Nanobody variants against a Pectobacterium phage tail assembly protein

The nanobody covered a largely helical surface of its target, a phage tail assembly protein from Pectobacterium, along with an adjacent strand and loops. All structures and effects on binding came from computational prediction, not from experiments.

Target: MNTDVQTEIIVLSSKITDDKTKMSYEQVELREPLLVQVEQFYAVSKKDGGLAGMRTLVALVGNISEQVVKNMAYSDFKKCQGYLIAFLDDTPSTNGGS

Starting nanobody: QLQLVESGGGLVQAGGSMRLSCAASGSVSDYAMGWHRQAPGKQRELVAAIFDDLTIYDDSVKGRFTISRDNTKNTVYLQMNSLKVEDTAVYYCARKEIGQILTSYWGQGTQVTVSS

Backbone model:
């Protein structure tokens, strides 16, 4: 692990193989998303809903295909989601004092 | 409707410690919970977050602040040690969720003032 960049390793409950590349994954390495990745998260979320947006973000940040993300156990995907959502902001329903 | 209520803020001398609490009217155990802060004239920024056994800290607080939770009390904590004047801000508790869009629920905030 590089000491200059914080990452989080999410260990998958089962091995997942990418059907196109034939690479197999037993874990996903995540980090703070880049602006362009966040922009894509919001674009997909607006079109297809927040779950689809988060699937895309996990794929982009984790450098894995959407197919691999779709095959994650839901509990594993939720760990990825929980980590990534912490970096994201939205317009708050109430601001700072009421 | 979910309510989040922060407490524990106040005035503290630089180098001191303070513990913030966030009491939730609903569950904190299956959600990304976080602390954000907003200093005068600045945008609200992430301080710390917790989901399951995963924690995230802003680089400016790493090693000094600790986020934790007590799921039986629906409460999230922020232990702040070695406080600096630049930690002065209103601190907000948040619960973040994904549905059709990203939705955040925020508390009203608690003021932390660090004097030199």
């Amino acid at each position: 692990m590089n000491t200059d960049v914080q990452t989080e390793i999410i260990v998958l409950s089962s091995k997942i193989t990418d059907d196109k590349t034939k690479m197999s994954y037993e874990q996903v390495e995540l980090r703070e998303p880049l602006l362009v990745q966040v922009e894509q998260f919001y674009a997909v979320s607006k079109k297809d809903g927040g779950l689809a947006g988060m699937r895309t973000l996990v794929a982009l940040v984790g450098n894995i295909s959407e197919q691999v993300v779709k095959n994650m156990a839901y509990s594993d995907f939720k760990k990825c989601q929980g980590y990534l959502i912490a970096f994201l902001d939205d317009t708050p329903s109430t601001n700072g004092g009421s | 409707q979910l309510q989040l209520v922060e407490s524990g803020g106040g005035l503290v001398q630089a180098g001191g410690s303070m513990r913030l609490s966030c009491a939730a009217s609903g569950s904190v155990s299956d959600y990304a919970m976080g602390w954000h802060r907003q200093a005068p004239g600045k945008q609200r920024e992430l301080v710390a977050a917790i989901f399951d056994d995963l924690t995230i800290y802003d680089d400016s607080v790493k090693g000094r602040f600790t986020i934790s939770r007590d799921n039986t009390k629906n409460t999230v904590y922020l232990q702040m040690n070695s406080l600096k004047v630049e930690d002065t801000a209103v601190y907000y508790c948040a619960r973040k969720e994904i549905g059709q869009i990203l939705t955040s629920y925020w508390g009203q905030g608690t003021q932390v003032t660090v004097s030199s």

Numbering is sequential along each chain, not an antibody scheme. Replacements were made in the nanobody, and the residues they touched belong to the target. Each design was built on and compared with the parent, the best design so far.

1. Leucine 54 went to isoleucine, and isoleucine 98, glutamine 100 and leucine 102 each to phenylalanine. In CDR2, Leu54 had touched target Glu8 and Ile10, while the CDR3 trio had covered a patch including Gly50, Met54 and Ile85. The predicted effect was strongly negative. No reliable pose emerged, perhaps because three rings crowded the interface.

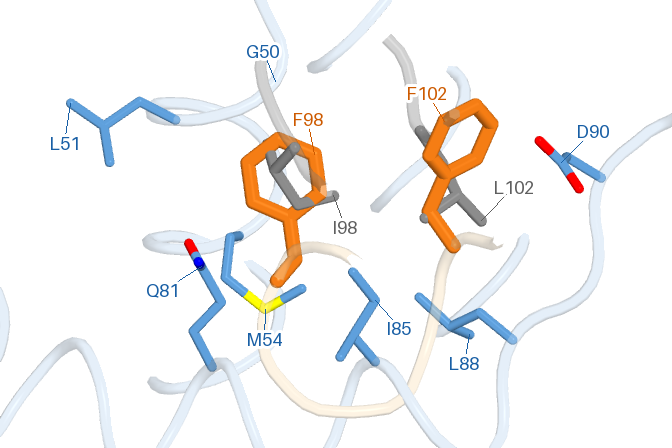
Isoleucine 98 and leucine 102 to phenylalanine, overlaid on the parent's pose, with old side chains gray, new ones orange and target residues, including Met54 and Ile85, blue. Each close-up shows one of several predicted models, with close polar atoms joined by dashes; only those that persist from model to model count as bonds in the text.

2. Leucine 102, which lay against target Ile85, Leu88, Asp89 and Asp90, was changed to tyrosine. This was a poorer predicted binder. Its placement was uncertain, suggesting that a long, polar ring fitted badly here.

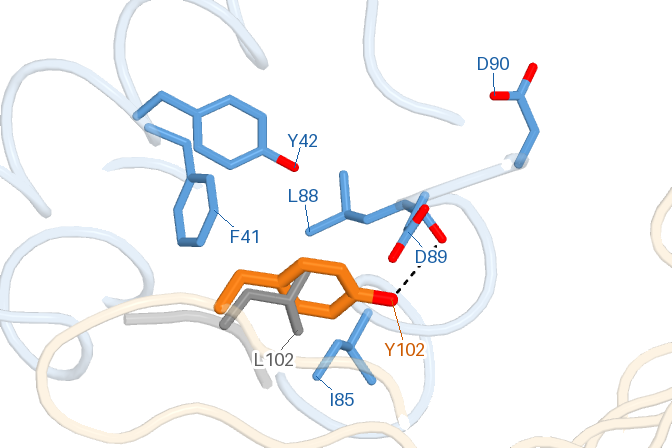
Leucine 102 to tyrosine, near target Ile85 and Leu88.

3. This design combined isoleucine 56 to tyrosine, glycine 99 and glutamine 100 to valine, and leucine 102 to arginine. Ile56 had touched target Tyr83 and Phe87, residues 99 and 100 had hydrogen-bonded to Gly50 backbone to backbone, and Leu102 had covered Leu88. Binding became far less likely, by the model. No dependable complex formed; branched valines may have strained CDR3, but no replacement was isolated.

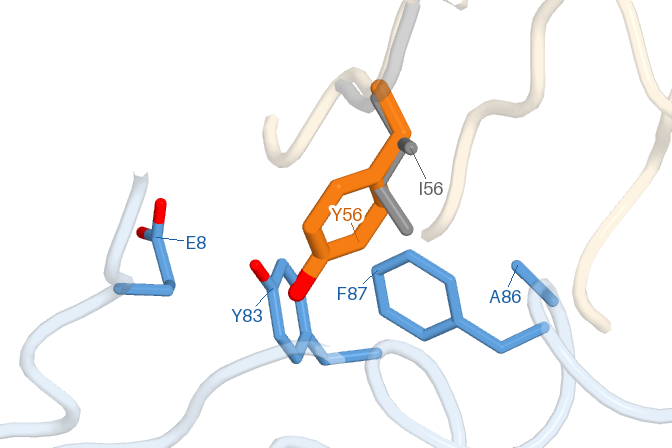
Isoleucine 56 to tyrosine, overlaid on the parent's pose near target Tyr83 and Phe87.

4. Serine 104 in CDR3, hydrogen-bonded to target Asp90, was changed to isoleucine. The predicted effect was positive, and this became the parent. Ile104 rested against Asp89 and Asp90, while nanobody Leu102 left Asp90. Packing probably outweighed hydrogen bonds that water could also supply.

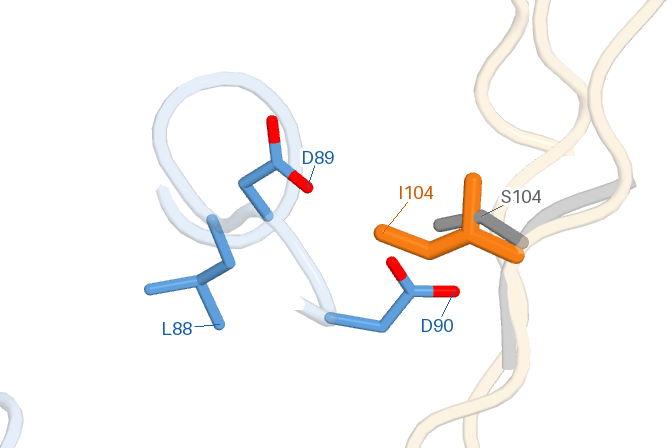
Serine 104 to isoleucine, beside target Asp89 and Asp90.

5. Phenylalanine 51 went to tyrosine, leucine 54 to isoleucine, leucine 102 to phenylalanine and isoleucine 104 to threonine. The first two had shared target Lys79, Leu102 had reached Phe41 and Tyr42, and Ile104 had covered Asp89 and Asp90. A poorer predicted binder resulted. Phe102 missed both aromatics, Thr104 only grazed Asp90, Ile54 left the strand, and nanobody Arg44 lost its salt bridge to Asp89. Any of these could have contributed.

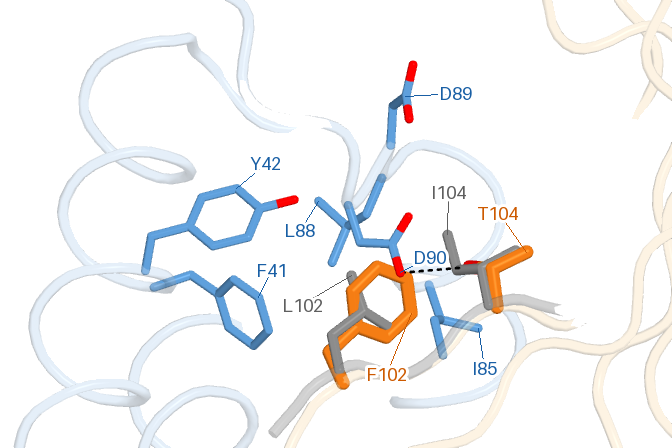
Leucine 102 to phenylalanine and isoleucine 104 to threonine, near target Phe41, Leu88 and Asp90.

6. Leucine 54, then touching target Glu8, Ile10 and Lys79, was changed to arginine. The design was a better predicted binder and was carried forward. Arg54 formed a salt bridge with Glu8 and a hydrogen bond to the Ile9 backbone, apparently suiting this strand better than hydrocarbon alone. Nanobody Trp106 also gained contact with Asp90.

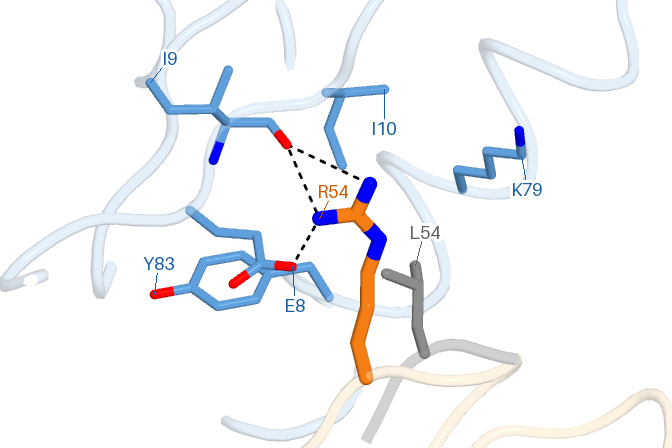
Leucine 54 to arginine, beside target Glu8, Ile9 and Ile10.

7. Phenylalanine 51 in CDR2, resting on target Gly82 and Tyr83, went to arginine. The predicted effect was strongly negative. Arg51 retained only Gly82, and its charge probably sat poorly near the target's Lys78 and Lys79.

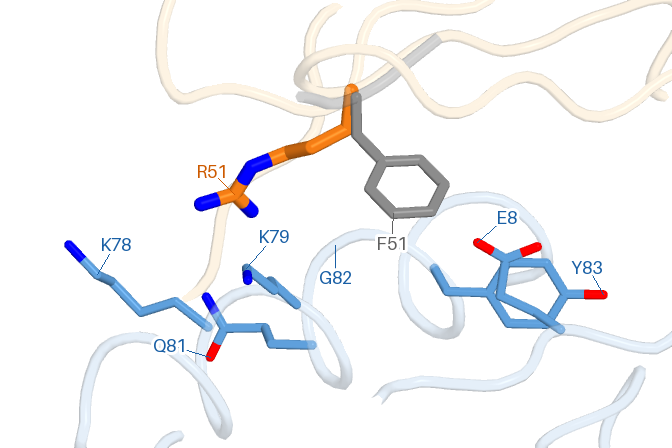
Phenylalanine 51 to arginine, near target Lys79, Gly82 and Tyr83.

8. The replacements were phenylalanine 51 to glutamate, arginine 54 to isoleucine, lysine 96 to methionine and isoleucine 104 to arginine. Their former target partners included Tyr83, Glu8, the Ala86 backbone and Asp90, respectively. By the model, this design was much less likely to bind. It could not be placed reliably, plausibly because several anchors vanished together.

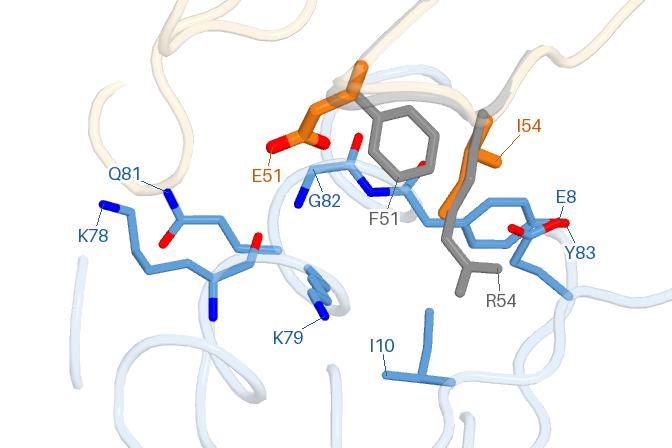
Phenylalanine 51 to glutamate and arginine 54 to isoleucine, overlaid on the parent's pose near target Glu8 and Tyr83.

9. Phenylalanine 51, still on target Gly82 and Tyr83, was changed to methionine. The predicted effect was negative. Met51 kept Gly82 but lost Tyr83, suggesting that a flexible hydrophobic chain could not match a flat ring against this helix.

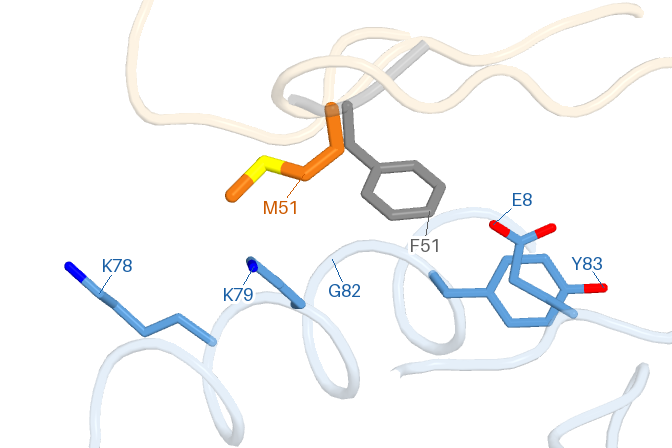
Phenylalanine 51 to methionine, near target Gly82 and Tyr83.

10. Lysine 96 in CDR3 went to alanine. It had lain along target Ile85 and hydrogen-bonded to the backbones of Ala86 and Leu88. This was a far poorer predicted binder, without a trustworthy pose. The lysine's amine probably capped free carbonyls at the helix end, which a methyl group cannot do.

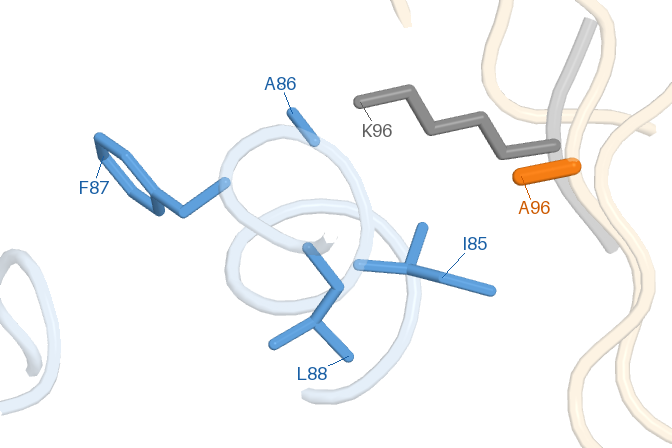
Lysine 96 to alanine, near target Ile85, Ala86 and Leu88.

11. Alanine 32 in CDR1 went to threonine, isoleucine 98 to histidine, and glycine 99 and glutamine 100 to asparagine. Ala32 had brushed target Gly82 and Ile85, Ile98 had sat among Phe41, Gly50, Met54, Gln81 and Ile85, and residues 99 and 100 had bonded to Gly50. The predicted effect was positive, and all four were kept. Thr32 hydrogen-bonded to the Gly82 backbone and touched Ile85 and Ala86. His98 lost Ile85 but bonded to Gln81 through its own backbone. Asn99 made no lasting contact, while Asn100 added side-chain bonds to the Gly50 and Leu51 backbones. The extra hydrogen bonding may have helped, though credit belonged to the set.

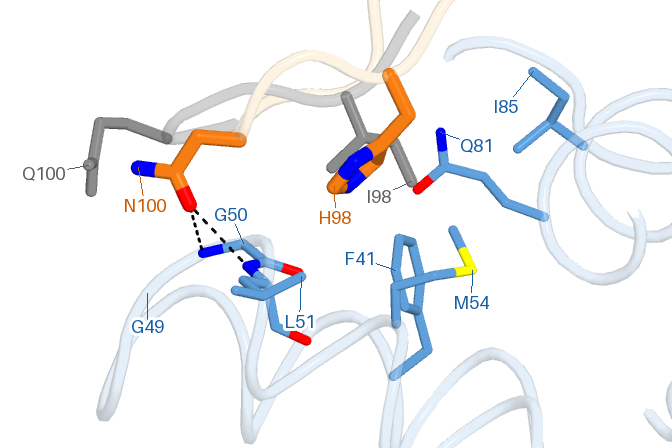
Isoleucine 98 to histidine and glutamine 100 to asparagine, near target Gly50, Leu51 and Gln81.

12. Asparagine 100, bonded to the target backbone at Gly50 and Leu51, was returned to glutamine. The predicted effect was neutral, and the parent stayed. Gln100 kept only the main-chain bond to Gly50, so asparagine's side-chain bonds apparently added little.

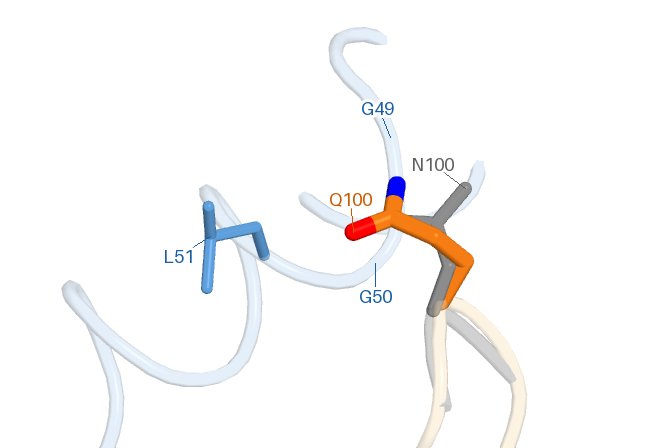
Asparagine 100 to glutamine, beside target Gly50 and Leu51.

13. Threonine 32, which engaged target Gly82, Ile85 and Ala86, went to asparagine. The model rated binding far less likely. Asn32 kept the same contacts, leaving the drop unexplained locally, although nanobody Arg44 lost its salt bridge to Asp89.

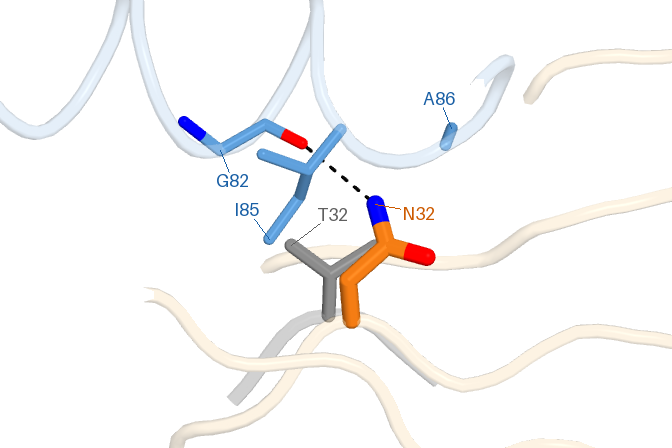
Threonine 32 to asparagine, beside target Gly82, Ile85 and Ala86.

14. Threonine 55 in CDR2, which skimmed target Glu8, was changed to lysine. Predicted binding was essentially unchanged, and the parent was retained. Lys55 merely grazed Gln6, consistent with a peripheral position.

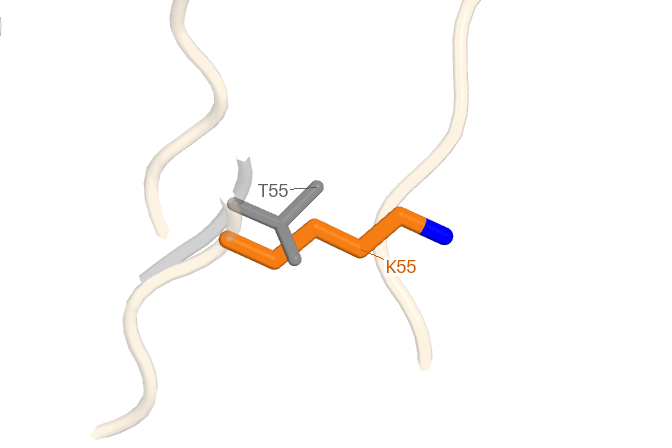
Threonine 55 to lysine, with no target residue near enough to draw.

15. Threonine 32 went to glycine, arginine 54 and histidine 98 to isoleucine, and asparagine 100 to phenylalanine. They had bonded to target Gly82, Glu8, Gln81 and Gly50, respectively. This was a much poorer predicted binder. Gly32 lost steady contact, Ile54 lacked the salt bridge, Ile98 regained Ile85, and Phe100 kept only the main-chain bond. The losses at 32 and 54 were plausible causes.

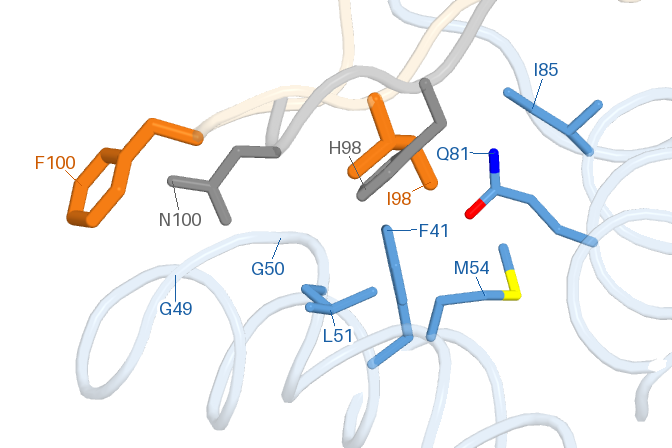
Histidine 98 to isoleucine and asparagine 100 to phenylalanine, near target Gly50, Met54 and Gln81.

16. Isoleucine 56 in CDR2, set against target Tyr83 and Phe87, went to asparagine. The predicted effect was sharply negative. No convincing pose remained, probably because a polar amide suited this aromatic patch poorly.

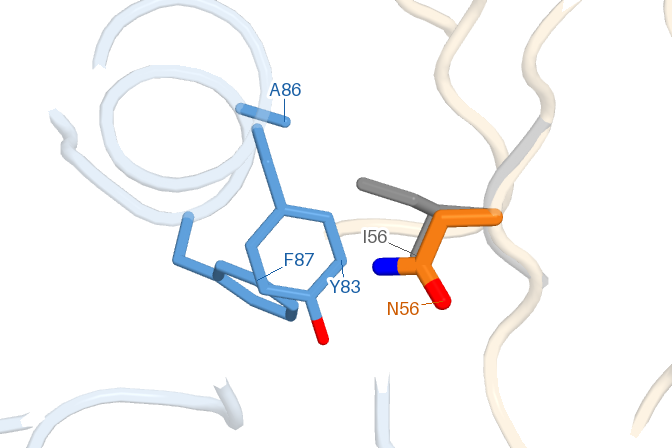
Isoleucine 56 to asparagine, overlaid on the parent's pose near target Tyr83 and Phe87.

17. Lysine 96, still bonded to the target backbone at Ala86 and Leu88, was changed to serine. The design was far less likely to bind, by the model, and its placement was unresolved. Serine can donate a hydrogen bond but was presumably too short to reach.

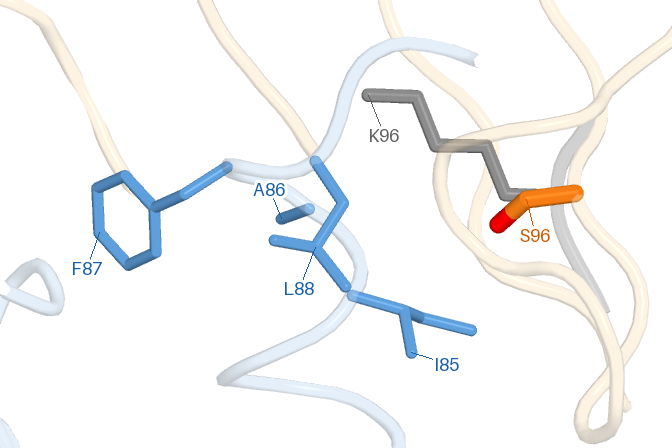
Lysine 96 to serine, overlaid on the parent's pose near target Ala86 and Leu88.

18. Threonine 32 and asparagine 100 went to phenylalanine, phenylalanine 51 to tyrosine and histidine 98 to leucine. Residues 32 and 51 had shared target Gly82, and 98 and 100 had shared Gly50. The predicted effect was strongly negative. Tyr51 bonded to Glu8 and Phe100 reached Asp48 and Gly49, but Phe32 lost the Gly82 bond. Nanobody Leu46 and Ile56 left Phe87, and its Arg44 left Asp89, suggesting that added bulk had shifted the fit.

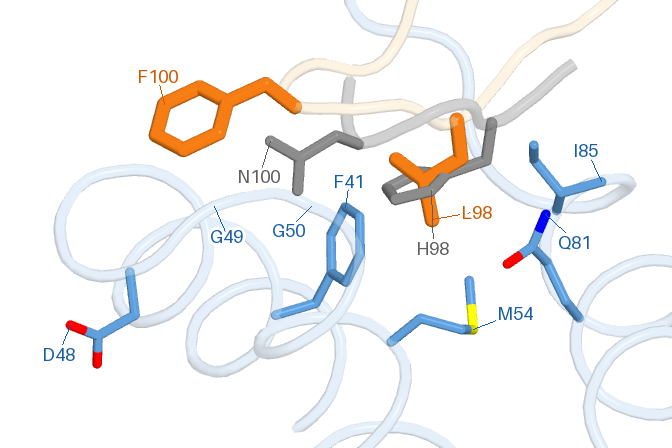
Histidine 98 to leucine and asparagine 100 to phenylalanine, near target Asp48, Gly50 and Met54.

Design 11 was best overall, a far better predicted binder than the start, with a moderately confident interface. It carried Thr32, Arg54, His98, Asn99, Asn100 and Ile104.

Final nanobody: QLQLVESGGGLVQAGGSMRLSCAASGSVSDYTMGWHRQAPGKQRELVAAIFDDRTIYDDSVKGRFTISRDNTKNTVYLQMNSLKVEDTAVYYCARKEHNNILTIYWGQGTQVTVSS

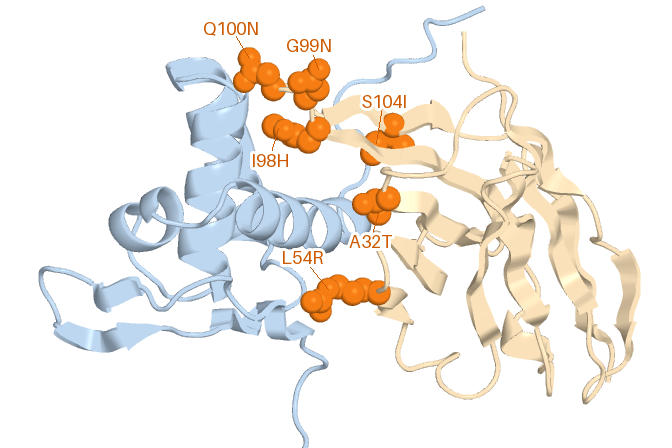
The final complex, with the target pale blue, the nanobody pale orange and side chains differing from the start as orange spheres.

Along the target helix from Gly82 to Phe87, the predictions favored a binder with phenylalanine at 51, hydrophobic isoleucine at 56, compact threonine at 32 and a long lysine at 96 reaching the backbone. At the edges, they favored arginine at 54 opposite target Glu8, leucine at 102 against Ile85 and Leu88, and isoleucine at 104 against Asp89 and Asp90. Binder His98 and Asn99 were supported only as part of a set, while 55 and 100 each tolerated another polar residue. The predictions disfavored shortening 96, removing the ring at 51, asparagine at 32 or 56, tyrosine at 102, and adding several bulky aromatics at once.